Interviewer: What surface does this 63-residue minibinder cover?

Designer: A mostly helical patch on a Deinococcus VapC family toxin, from a type II toxin-antitoxin system. The binder lays two helices across its glutamines and hydrophobic side chains. All structures and binding effects here are predictions, not experimental findings.

Interviewer: The target sequence is MSEDGPVVLDASAVLAYLQAGTGWERVETVLVGALMSTVNFSEVLAKVAERGGQPAAVDQQLRPQLELVPFSAGHALAAAVLRPLTRHLGLSLEDRACLTLGLERGANVLTTDKAWTGLDPSYRVEVLR

The starting binder is MKTKEELIEKIEKEFENFFSLFYEGMDNSKGKSAEKREEGLKFFFNMLERMDRRHSKALKELE

Modelled complex:
Amino acid sequence: MSEDGPVVLDASAVLAYLQAGTGWERVETVLVGALMSTVNFSEVLAKVAERGGQPAAVDQQLRPQLELVPFSAGHALAAAVLRPLTRHLGLSLEDRACLTLGLERGANVLTTDKAWTGLDPSYRVEVLR
Amino acid sequence: MKTKEELIEKIEKEFENFFSLFYEGMDNSKGKSAEKREEGLKFFFNMLERMDRRHSKALKELE
């Protein structure tokens, strides 16, 4: 949406959407055209499979709506640089891939993980409630 | 610009594909616990509800 500007989705936000968790309606409003790293997309599908869902059916529904961004060597470098800056919050490589995309695109990053409230405001994180 | 007929055909194909993929997943769920199968059904029902909301909106916008 033009009002919100570009949005990047963390895996937890998409899982909330799929499972009707906290903030899922907010995710629904931004889903079409939302950016997502292929690393985080894989994370979502793996968790769907792990939790008894059908990842191929989820993929068929989500892929046409999202703007999936391949995880590049440049992203790998940027995510590595973020590790010492985010270590105190326990963010995974997948989390740092998401943050990297957000920084690259100047986008708001949506997550359900409250640990992300500890990030510097320059990361433009919205923690879903 | 889409005609109403084109939109209906797209919706029908989307449901056909979704159900096909769901049925494949059910076949692959043999031997899973009832709890795991229930969780899988919740994903399915939630996705159906999202599809309904999206398609209902699209059909309304063509009126």
């Amino acid at each position: 949406m033009s009002e919100d500007g570009p949005v990047v989705l963390d895996a937890s936000a998409v899982l909330a959407y799929l499972q009707a968790g906290t903030g899922w309606e907010r995710v629904e409003t931004v889903l079409v055209g939302a950016l997502m790293s292929t690393v985080n997309f894989s994370e979502v599908l793996a968790k769907v499979a792990e939790r008894g869902g059908q990842p191929a059916a989820v993929d068929q529904q989500l892929r046409p709506q999202l703007e999936l961004v391949p995880f590049s060597a440049g992203h790998a470098l940027a995510a590595a640089v973020l590790r010492p800056l985010t270590r105190h919050l326990g963010l995974s490589l997948e989390d740092r891939a998401c943050l990297t995309l957000g920084l690259e695109r100047g986008a708001n990053v949506l997550t359900t993980d409250k640990a992300w409230t500890g990030l510097d405001p320059s990361y433009r994180v919205e923690v879903l409630r | 610009m889409k005609t109403k007929e084109e939109l209906i055909e797209k919706i029908e194909k989307e449901f056909e594909n979704f159900f096909s993929l769901f049925y494949e997943g059910m076949d692959n769920s043999k031997g899973k616990s009832a709890e795991k199968r229930e969780e899988g059904l919740k994903f399915f029902f939630n996705m159906l509800e999202r599809m309904d909301r999206r398609h209902s909106k699209a059909l309304k916008e063509l009126e």

Mutations always refer to the binder. Round one is F43I+R50Y. F43 touches target L18, Q19, V48, R51 and G53, while R50 lies against target Y17 and W24, hydrogen-bonding to the Y17 backbone. What happens?

Designer: The ranking holds level, so the starting design stays. I43 touches only target Q19, and Y50 meets target Y17, L31 and Q65. A new backbone hydrogen bond between binder G40 and target R51 may offset the losses.

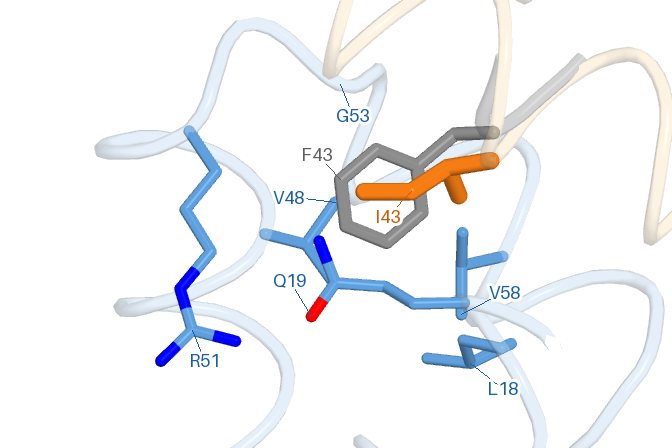
F43I near target L18, Q19 and R51, with the old side chain gray, the new orange and target residues blue. These views use one predicted model apiece and draw its polar contacts as dashes; the discussion ignores those that don't recur across predictions.

Interviewer: And L21W+F22L+M47Y? L21 rests on target A56, A57 and Q60, F22 on target Q54, and M47 on target L18 and Q61.

Designer: Computed binding drops sharply, and no reliable placement emerges. The larger tryptophan and tyrosine may crowd the interface, though any of the three could be responsible.

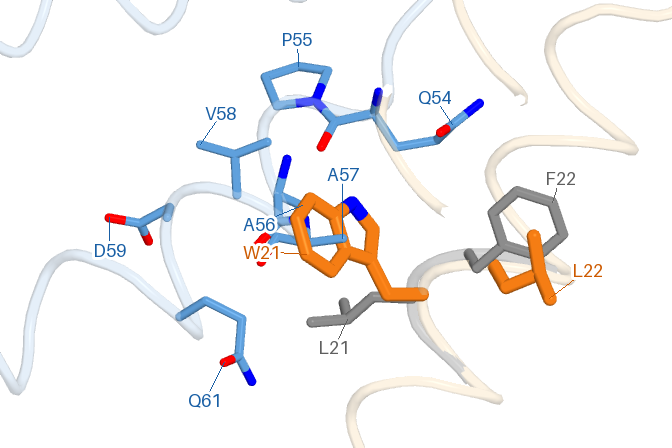
L21W+F22L laid onto the earlier pose, near target Q54, A56 and A57.

Interviewer: What about E9K+R50G? E9 has no regular target partner, and R50 again meets target Y17 and W24.

Designer: The calculation strongly disfavors it and leaves the binding position uncertain. Glycine removes the side chain and could loosen the helix, but the charge reversal is a suspect too.

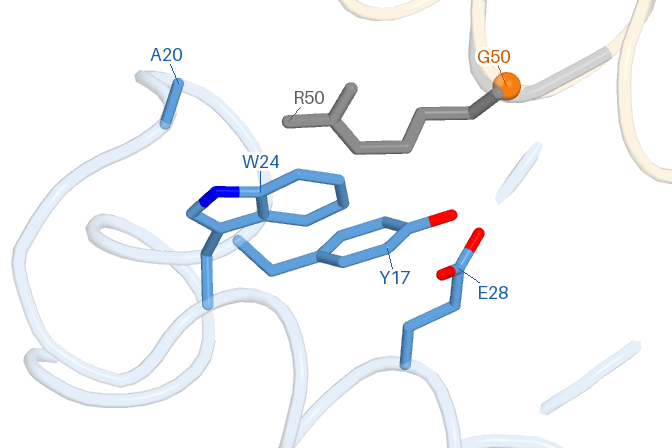
R50G laid onto the earlier pose, near target Y17, W24 and E28.

Interviewer: Next is L21Q+R54M. L21 covers target A56, A57 and Q60; binder R54 hydrogen-bonds to target Q61 and touches Q65.

Designer: It ranks worse, without a dependable pose. Methionine cannot reproduce arginine's hydrogen bond, which plausibly contributes.

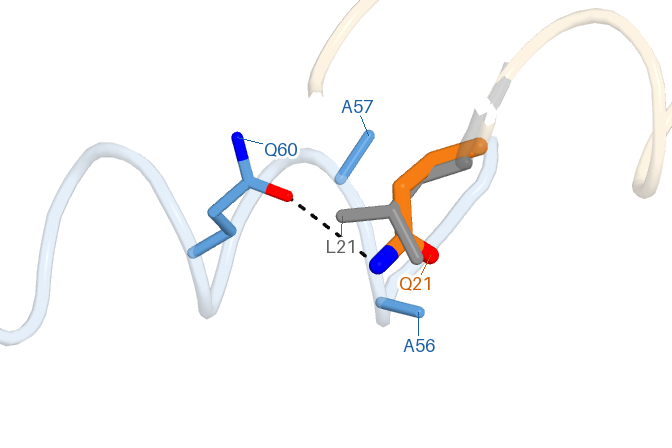
L21Q beside target A56, A57 and Q60.

Interviewer: How does N17E+M47L fare? N17 grazes target Q60, and M47 contacts target L18 and Q61.

Designer: It outperforms the start in silico and becomes the best design so far. Binder E17 settles against target Q60, while L47 keeps methionine's partners and adds target V58. Branched leucine may fit that hydrophobic spot more snugly, although either mutation could supply the gain.

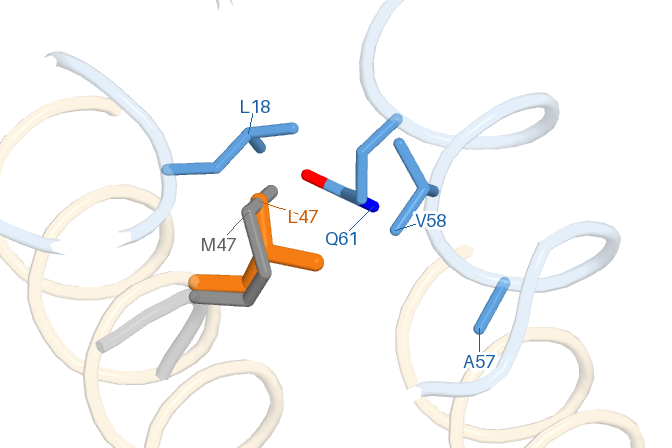
M47L among target L18, V58 and Q61.

Interviewer: Then S29T+F43I+R50A? S29 has no lasting contact, F43 spans target L18, Q19, V48, R51 and G53, and R50 engages target Y17 and W24.

Designer: Computed binding goes up, and all three carry forward. T29 brushes target Q54, I43 touches only target Q19, and A50 hardly reaches target Y17 and E28. Binder G40 gains the backbone bond to target R51, and binder K42 bonds to target Q19's backbone, though binder K36 leaves target G52. Smaller side chains may let the helix sit closer, with alanine keeping it firmer than glycine would.

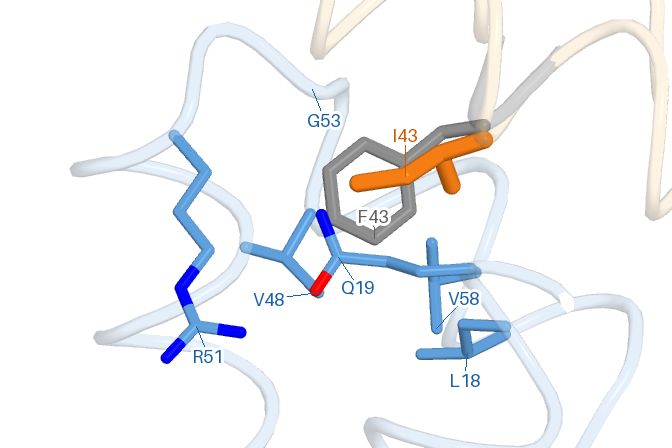
F43I beside target L18, Q19, V48 and R51.

Interviewer: What does F22H+H55F do? F22 leans on target Q54, and H55 makes no sustained contact.

Designer: The calculation has no preference, so neither is kept. H22 still meets target Q54, and F55 finds no partner. Either flat ring seems adequate against that glutamine.

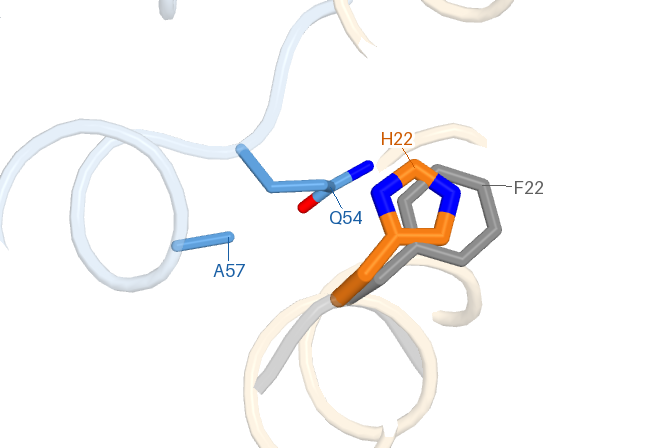
F22H near target Q54 and A57.

Interviewer: And L21E+M26L? L21 sits on target A56, A57 and Q60, while M26 skims target Q54.

Designer: Computed binding is essentially unchanged, and the best design so far stands. Both replacements keep those contacts. Glutamate's methylene groups may stand in for leucine while its charge reaches water.

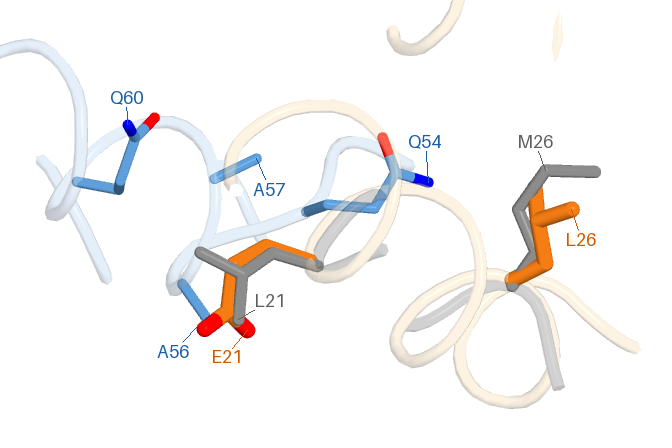
L21E+M26L near target Q54, A56, A57 and Q60.

Interviewer: Now M26L+M51A, with M26 skimming target Q54 and binder M51 lying against target Q61?

Designer: This pair is favored and gives the new best design so far. L26 still skims target Q54, and A51 only grazes target Q61. Contacts don't explain the gain. Trimming methionine might give that glutamine room, but M51A is not tested alone.

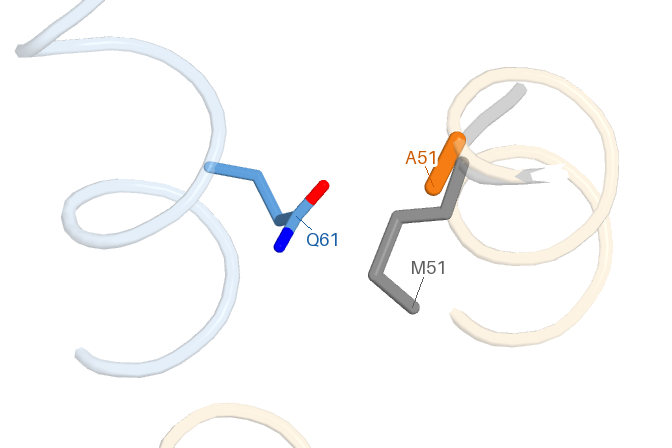
M51A beside target Q61.

Interviewer: Consider E14N+K32W. E14 hydrogen-bonds to target Q61 and makes a backbone-mediated bond with target Q60. K32, in the binder's loop, touches target G52.

Designer: It underperforms in silico and is dropped. N14 preserves both bonds, and W32 adds target E50. Binder G25 gains a backbone bond with target Q54, but binder E39 loses its hydrogen bond to target Q19. Perhaps the bulky ring shifts the binder unfavorably.

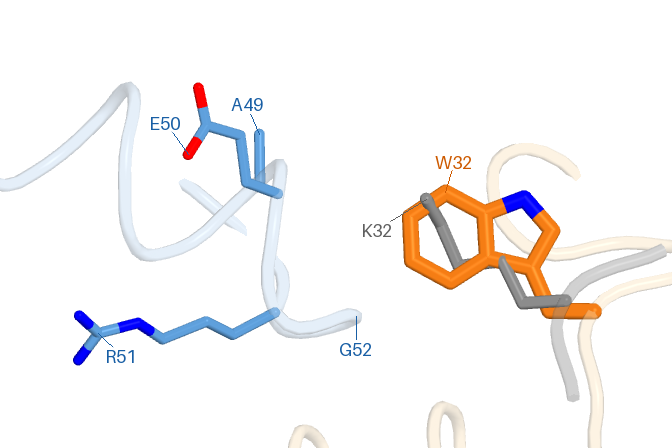
K32W near target E50, R51 and G52.

Interviewer: What of M1G+F22H? M1 has no consistent contact, and F22 rests on target Q54.

Designer: It ranks about the same and isn't adopted. G1 stays unengaged, and H22 retains target Q54. The binder's G25 bond appears again, perhaps balancing the loss of its K32 contact and E39 bond.

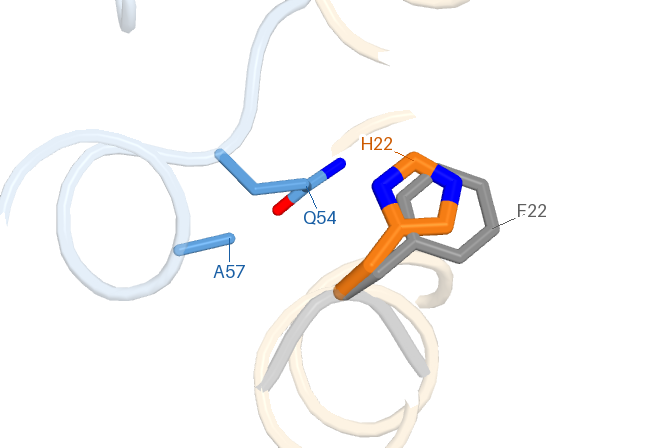
F22H alongside target Q54 and A57.

Interviewer: And E14N+F22H+Y23V? E14 bonds with target Q60 and Q61, F22 meets target Q54, and Y23 lacks a regular partner.

Designer: The calculation is indifferent, so nothing carries forward. Each position keeps its role, while binder E17 and G25 gain hydrogen bonds with target Q60 and Q54, respectively. Asparagine seems serviceable here, which points toward K32W in the earlier decline.

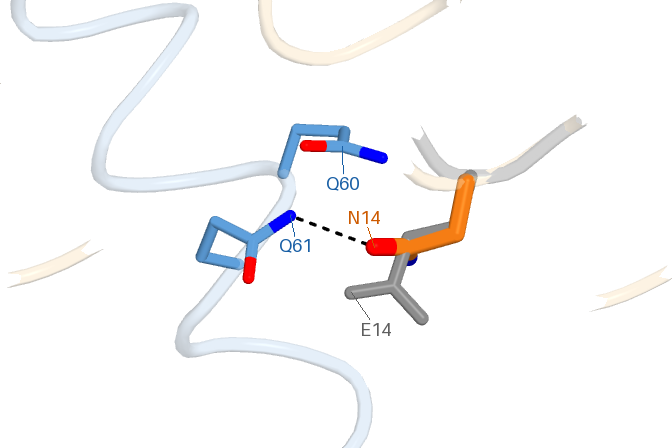
E14N beside target Q60 and Q61.

Interviewer: How about E17A+L26I+N46D? E17 now only brushes target Q60, L26 skims target Q54, and N46 hydrogen-bonds to target L18's backbone.

Designer: It ranks far worse, with no trustworthy pose. Aspartate cannot donate a hydrogen bond to a backbone carbonyl as asparagine can. That is a plausible cause, though not an isolated one.

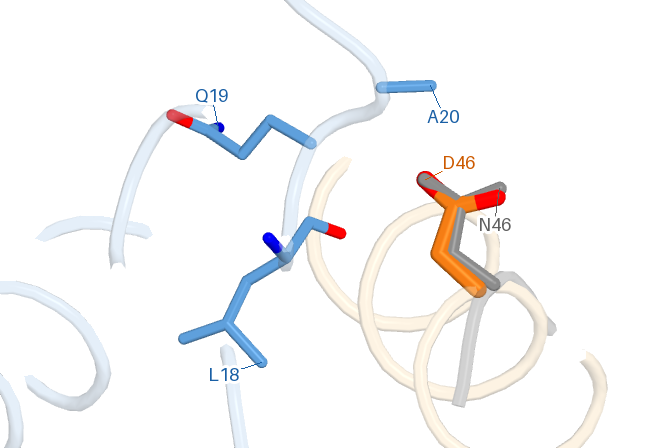
N46D laid onto the earlier pose, near target L18, Q19 and A20.

Interviewer: Then N28M+I43H? Binder N28 has no stable contact, and I43 touches target Q19.

Designer: Computed binding falls steeply, and the placement becomes uncertain. Phenylalanine and isoleucine are both accommodated at 43, so histidine's polarity may be the trouble, unless N28M is.

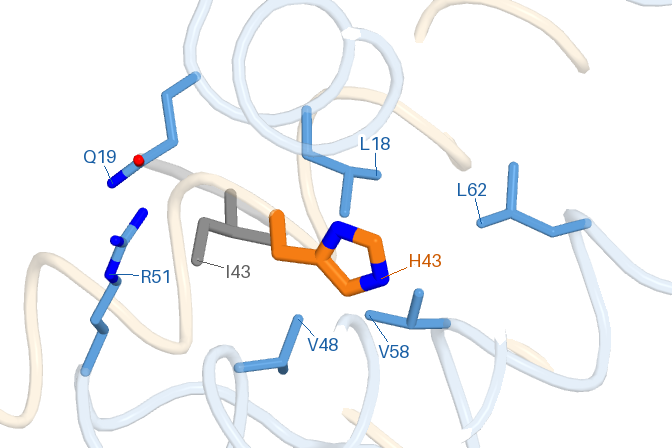
I43H laid onto the earlier pose, near target L18, Q19 and V48.

Interviewer: Take E14D+E17T+R54Q. E14 bonds with target Q60 and Q61, E17 brushes target Q60, and binder R54 bonds to target Q61 while touching Q65.

Designer: It is heavily disfavored. D14 scarcely reaches target Q60, T17 lies against it, and binder Q54 bonds to target Q65 instead. Target Q61 thus loses both hydrogen-bonding partners, a likely reason for the drop.

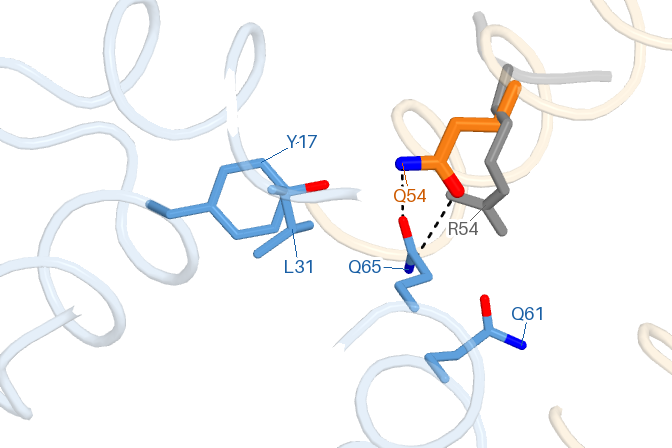
R54Q near target Q61 and Q65.

Interviewer: What happens with E17W+L26F, where the old residues only lightly touch target Q60 and Q54, respectively?

Designer: The variant underperforms badly in silico, with no convincing pose. Light contact need not mean spare room, and one or both rings may crowd the target.

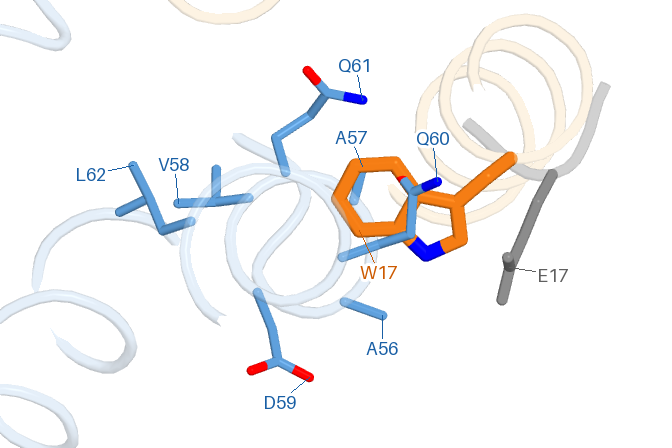
E17W laid onto the earlier pose, near target A57, Q60 and Q61.

Interviewer: And L21R+F22L+G40Q? L21 covers target A56, A57 and Q60, F22 meets target Q54, and G40 pairs its backbone with that of target R51.

Designer: It ranks much worse, and its position is unresolved. A side chain at 40 could block that close approach. However, both variants containing F22L fare poorly, and arginine may be too long at 21.

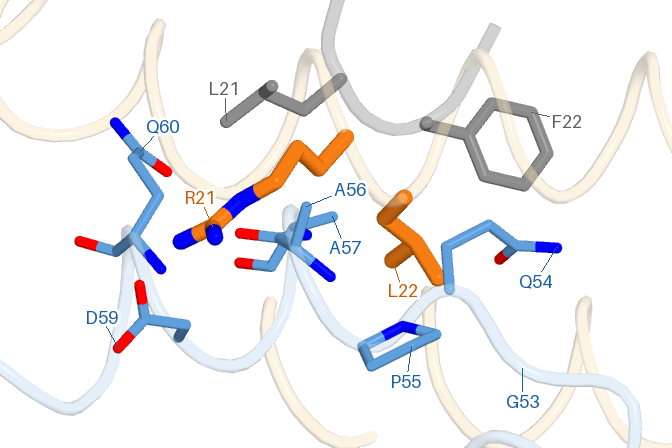
L21R+F22L laid onto the earlier pose, near target Q54, A56 and Q60.

Interviewer: Which design is best overall?

Designer: The one from round nine, carrying N17E+M26L+S29T+F43I+M47L+R50A+M51A. It ranks far better than the start, and its interface is predicted with confidence.

Its sequence is MKTKEELIEKIEKEFEEFFSLFYEGLDNTKGKSAEKREEGLKIFFNLLEAADRRHSKALKELE

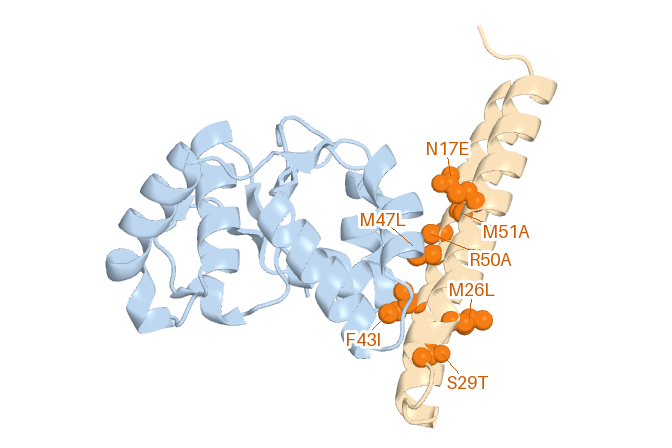
The final complex, with the target pale blue, the binder pale orange and side chains that differ from the start as orange spheres.

Interviewer: So what does this target want from a binder?

Designer: The predictions favor hydrogen-bonding partners for target Q61, here binder E14 and R54, and a donor such as binder N46 for target L18's backbone. Binder E39 bonds to target Q19, and binder R53 covers target W24 while forming a salt bridge with E28.

For packing, they favor binder F18 against target A57 and Q61, L47 against target L18 and V58, and hydrophobic I43 beside target Q19. Binder position 21 accepts leucine or glutamate, and 22 phenylalanine or histidine. Glycine at 40 and alanines at 50 and 51 appear to suit a close fit.

Because the mutations come in groups, the warnings are inferences. The predictions lean against large rings at binder positions 17, 21, 26, 32 and 47, leucine at 22, a side chain at 40, histidine at 43, aspartate at 46, glycine at 50, and removing the hydrogen bonds to target Q61.